# Mutational analysis of an antibody Fv against bleomycin resistance protein

The target is bleomycin resistance protein: MSSTSSAAAIFPGLVPELLVTDLEASLAFWVGLCGFDVLYDRPAERFAYLQLGSAQLMLEQVGVSRNWVTGALEAPLGRGVNFQISVPAIEPVVERLAHAGWPLFMAPETTWYETGPTRSGVSQFLVQDPDGYLLRLTTPHGVRA

Starting Fv, numbered sequentially along each chain: VH: QVQLQESGPGLVKPSETLSLTCTVSGFSKFFLALHWVRQAPGKGLEWLGVINLFGDPTYNTPFTSRLTISVDTSKNQFSLKLSSVTAADTAVYYCARLDYYKKLHWGQGTLVTVSS VL: EIVLTQSPDFQSVTPKEKVTITCRASQSVYEELHWYQQKPDQSPKLLIKHASTLLSGIPSRFSGSGSGTDFTLTINSLEAEDAATYYCQQSFRIHYTFGQGTKLEIK

Nothing here is assayed; all structures and effects on binding are computed predictions.

## 1. Heavy K102L and light I94T

Versus the starting design, the mutant carrying heavy K102L and light I94T is predicted to bind worse. In CDR-H3, heavy Lys102 lies against target Val31 and Gly35, hydrogen-bonds to the Gly35 and Phe36 backbone, and forms a salt bridge with Asp37. Light Ile94, in CDR-L3, rests on target His99. The mutant cannot be placed reliably. Leucine lacks the amine needed for those polar bonds, a plausible cause, although the two mutations are not separated.

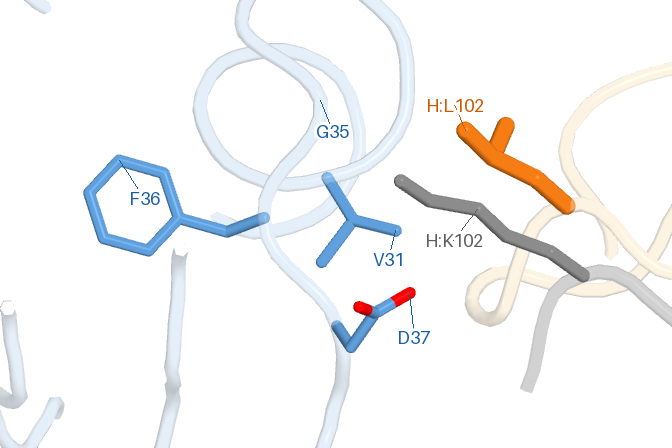
Heavy K102L overlaid on the earlier pose, with the old side chain gray, the new one orange, and target Val31, Gly35, Phe36 and Asp37 blue. Each close-up shows one of several predicted models, with close polar atoms joined by dashes; the description keeps to bonds found in a majority of the models.

## 2. Light Y30R

Relative to the working design, still the starting sequence, light Y30R seems to leave predicted complex formation unaffected. In CDR-L1, Tyr30 covers target Ala89, Glu91 and Pro92, whereas arginine lies against Pro88. Light Glu32 loses its salt bridge to target Arg96, while heavy Phe54 reaches target Leu33 and heavy Asp56 reaches His99. Such gains and losses may cancel, and the mutation is not kept.

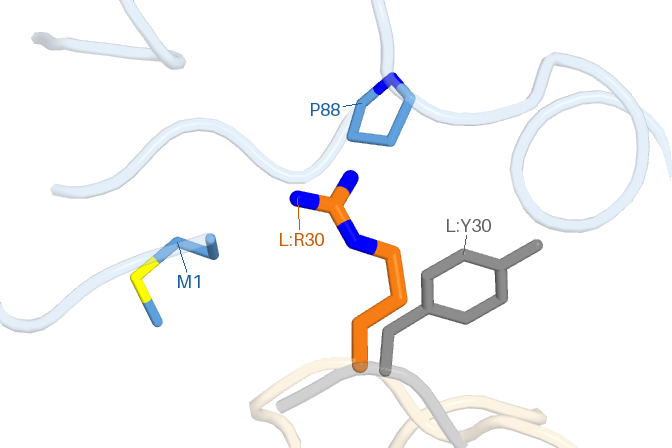
Light Y30R near target Met1 and Pro88, with the old binder overlaid on the new pose.

## 3. Heavy T58S and light I94R

Where heavy T58S and light I94R are made, predicted affinity is preserved. Heavy Thr58, in CDR-H2, has no stable target contact, and serine only grazes target His99. Light Arg94 rests on that histidine as isoleucine does, perhaps through its aliphatic stem. Neither mutation is retained.

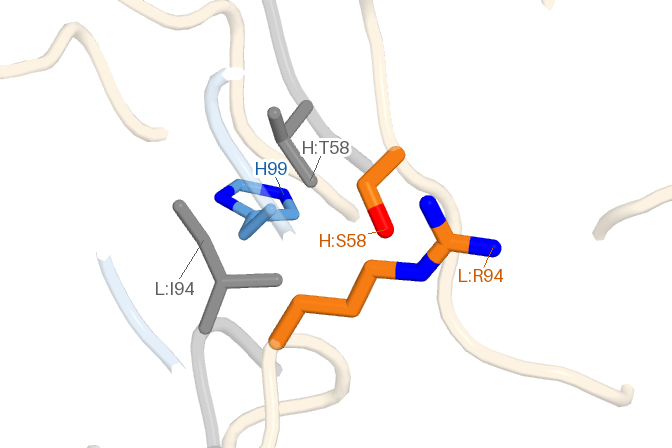
Light I94R and heavy T58S beside target His99.

## 4. Heavy Y101L

Heavy Y101L: computed binding holds steady versus the working design. Tyrosine and leucine at this CDR-H3 position both sit against target Val38, and heavy Phe30 gains contact with target Ala28. The valine apparently accepts a nonpolar partner without needing an aromatic ring. The working design keeps tyrosine.

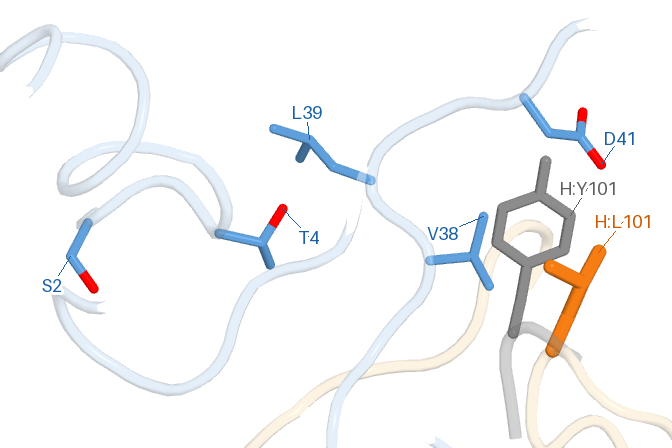
Heavy Y101L with target Val38, Leu39 and Asp41.

## 5. Heavy F30N and light E32F

The model indicates that heavy F30N with light E32F weakens the interface. Heavy Phe30, in CDR-H1, leans on target Glu24; light Glu32, in CDR-L1, contacts target Pro92 and pairs with the charge of Arg96. No dependable binding mode emerges for the mutant. Loss of the ring, the salt bridge or both could be responsible, and the pair is dropped.

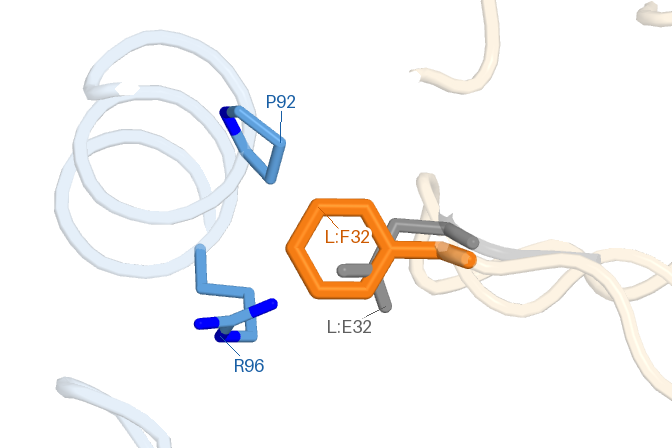
Light E32F overlaid on the earlier pose, with target Pro92 and Arg96.

## 6. Heavy L32Q

Predicted binding of the target deteriorates after heavy L32Q. This CDR-H1 leucine lies over target Gly32, where the absence of a side chain leaves the helix surface open to close packing. The mutant's placement is uncertain, but a polar amide is probably costly to bury there. Leucine stays.

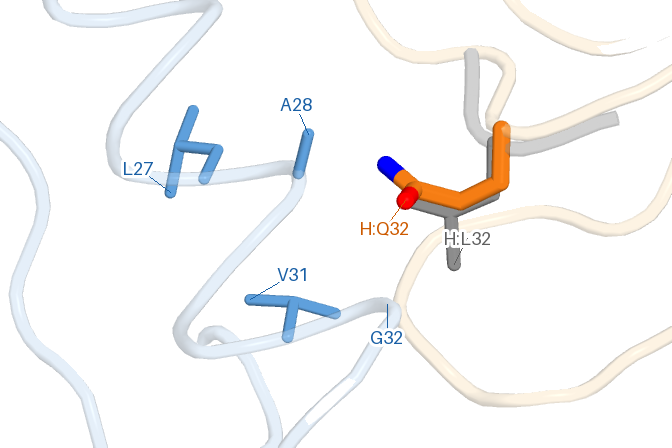
Heavy L32Q overlaid on the earlier pose, with target Leu27, Ala28, Val31 and Gly32.

## 7. Heavy Y101H and light E31V

Versus the working design, the mutant combining heavy Y101H and light E31V is expected to bind worse. Heavy Tyr101 contacts target Val38, while light Glu31, in CDR-L1, only brushes target Pro88. The new contacts cannot be assigned with confidence. Histidine may be too polar for a site that accepts tyrosine and leucine, but the light mutation could also contribute. Both are discarded.

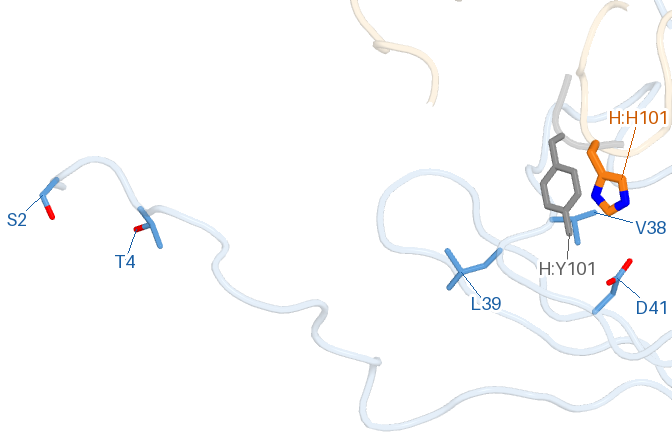
Heavy Y101H with target Val38, Leu39 and Asp41.

## 8. Heavy L32H and light F92K

Relative to the working design, heavy L32H with light F92K seems, in the model, to strongly disfavor complex formation. Heavy Leu32 covers target Gly32, and light Phe92, in CDR-L3, lies across target Glu91 and Pro92. The mutant has no well-defined pose and is set aside. Placing polar side chains at two separate packing sites may explain the large effect, though their shares are unknown.

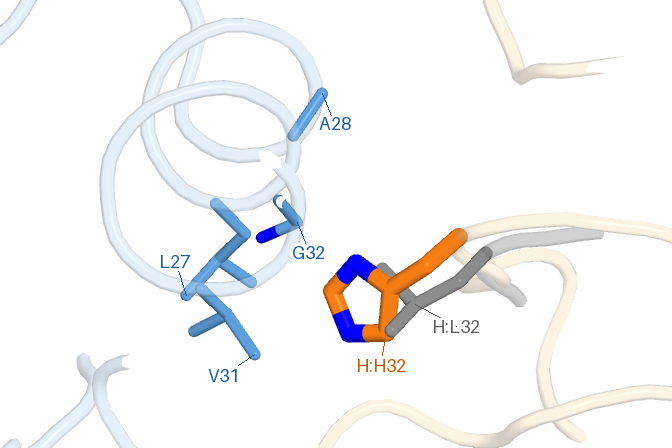
Heavy L32H with target Leu27, Ala28, Val31 and Gly32.

## 9. Light I94Y

Where light I94Y is made, predicted affinity climbs. Isoleucine contacts target His99, whereas tyrosine spans both Arg96 and His99, about one helical turn apart. In CDR-H2, heavy Phe54 gains contact with target Leu33, and heavy Thr58 hydrogen-bonds to target His99. A broad ring plausibly suits the flat arginine and histidine groups better than the nonaromatic side chains tried here. This mutant becomes the working design.

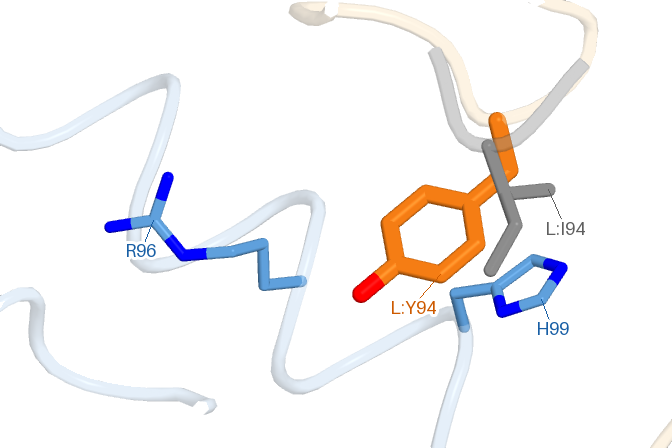
Light I94Y with target Arg96 and His99.

## 10. Light F92E

Light F92E: computed binding deteriorates sharply versus the new working design. The mutation removes the ring that covers target Glu91 and Pro92, and no reliable pose remains. Glutamate probably sacrifices packing while adding repulsion near target Glu91 and Glu95. The mutant containing lysine here also fares very poorly, consistent with a need for nonpolar surface. Phenylalanine stays.

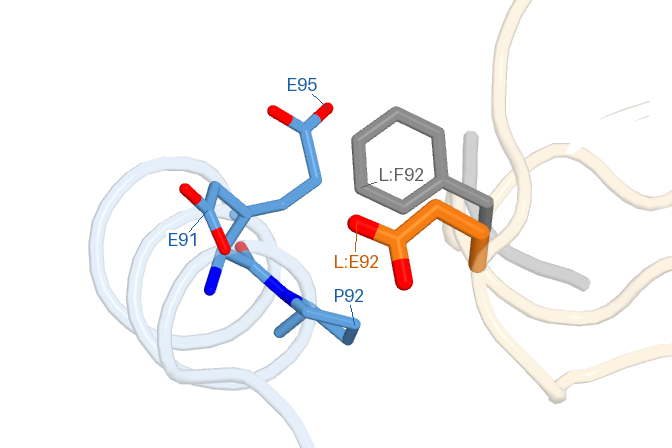
Light F92E overlaid on the earlier pose, with target Glu91, Pro92 and Glu95.

## 11. Light R93K

The model indicates that light R93K leaves the interface intact, with similar binding. At this CDR-L3 position, arginine and lysine each lie against target Glu95 and form a salt bridge with it. The positive charge appears to matter more than the group that bears it. The working design is unchanged.

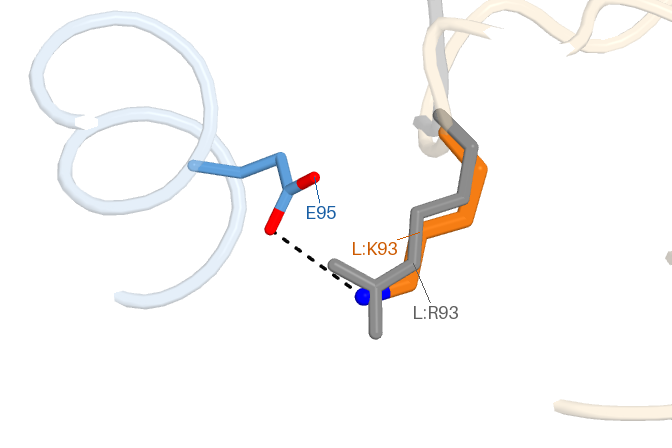
Light R93K beside target Glu95.

## 12. Heavy D56Q and light R93K

Predicted binding of the target improves after heavy D56Q and light R93K. In CDR-H2, heavy Asp56 makes no persistent contact, while glutamine just reaches target His99 and Ala100. Light Lys93 maintains the salt bridge to target Glu95. Elsewhere, heavy Tyr101 gains packing against target Asp41, and heavy Lys102 loses packing against target Gly35 but keeps its hydrogen bonds.

Because R93K alone changes little, the gain appears to depend on D56Q, by itself or in combination. A neutral amide may be easier to accommodate at the interface edge, but its faint contacts do not establish a cause. Both mutations are carried forward.

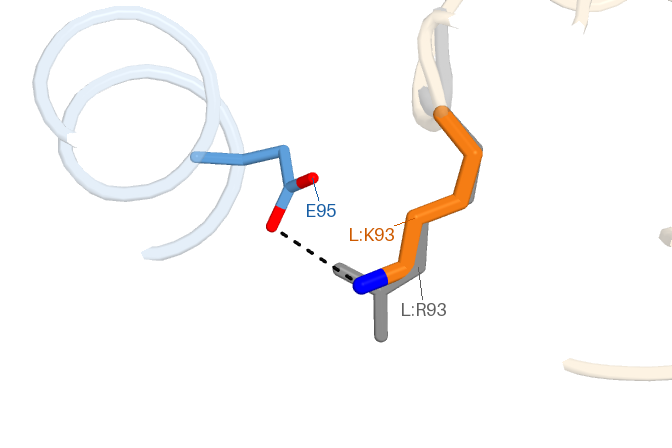
Light R93K in the double mutant, with target Glu95.

## 13. Heavy Y101R and K102N

Versus the updated working design, the mutant with heavy Y101R and K102N is predicted to bind worse. Heavy Arg101 retains contact with target Val38 and replaces tyrosine's hydrogen bond to Asp41 with a salt bridge. Heavy Asn102, however, only skims target Val31, Phe36 and Asp37, without lysine's backbone hydrogen bonds or salt bridge. That loss may outweigh the new ion pair, although this mutant cannot separate the effects. Neither mutation is adopted.

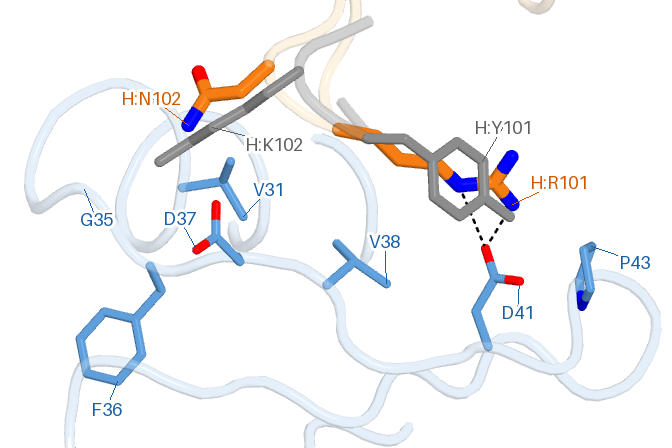
Heavy K102N and Y101R with target Val31, Gly35, Phe36, Asp37, Val38 and Asp41.

## 14. Heavy K102N

Relative to the working design, heavy K102N alone seems to disfavor complex formation in the model. The bonds to target Gly35, Phe36 and Asp37 disappear, leaving asparagine in marginal contact with target Gly32. The binder shifts: heavy Asn52 gains a hydrogen bond to the target His99 backbone, but heavy Leu32 leaves target Val31, and heavy Leu53 and Phe54 leave target Ala28. Lysine's reach and charge therefore appear to anchor the pose, in keeping with every mutant that replaces it. Lysine is retained.

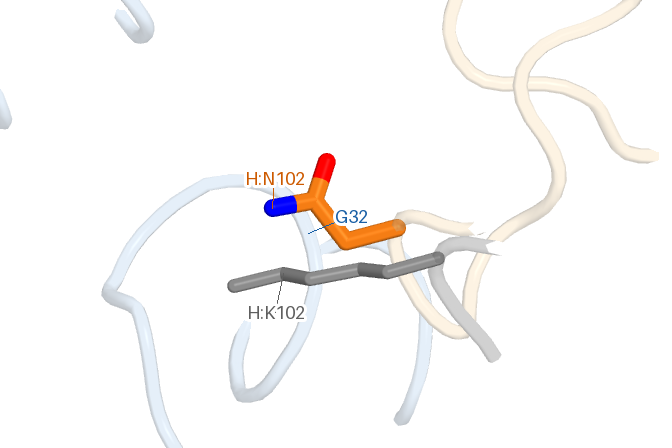
Heavy K102N near target Gly32, with the old binder overlaid on the new pose.

## Final design and target preferences

The best design carries heavy D56Q, light R93K and light I94Y. It is predicted to bind far better than the starting design, with moderate confidence in the modelled interface.

Final sequence: VH: QVQLQESGPGLVKPSETLSLTCTVSGFSKFFLALHWVRQAPGKGLEWLGVINLFGQPTYNTPFTSRLTISVDTSKNQFSLKLSSVTAADTAVYYCARLDYYKKLHWGQGTLVTVSS VL: EIVLTQSPDFQSVTPKEKVTITCRASQSVYEELHWYQQKPDQSPKLLIKHASTLLSGIPSRFSGSGSGTDFTLTINSLEAEDAATYYCQQSFKYHYTFGQGTKLEIK

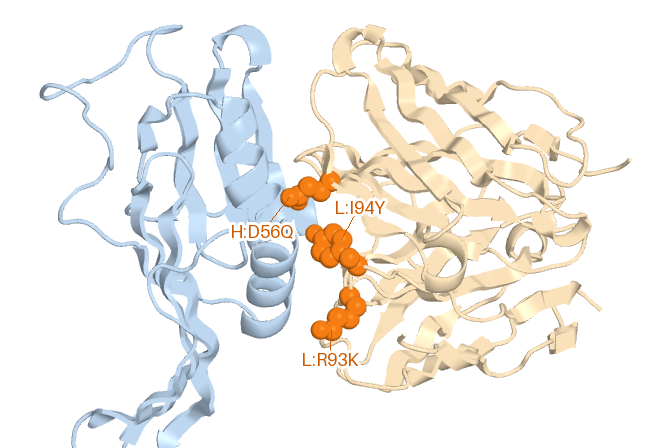
The final complex, with the target pale blue, the binder pale orange and the mutated side chains as orange spheres.

The predictions favor a long, positive side chain at heavy 102, where lysine engages the target Gly35–Phe36 backbone and Asp37. Nearby, they favor nonpolar packing: leucine at heavy 32 against target Val31 or Gly32, and tyrosine or leucine at heavy 101 against target Val38. Heavy Phe30, Leu53, Phe54 and Tyr100 extend this surface, although none is varied alone.

Along the target helix from Glu91 to Ala100, the predictions favor aromatic rings at light 92 and 94, with either arginine or lysine at light 93 facing target Glu95. Light Glu32 complements target Arg96, and glutamine is preferred to aspartate at heavy 56, at least alongside light Lys93. The changes most clearly to avoid are a negative charge at light 92, a polar replacement for heavy Leu32, and a shorter, neutral side chain in place of heavy Lys102.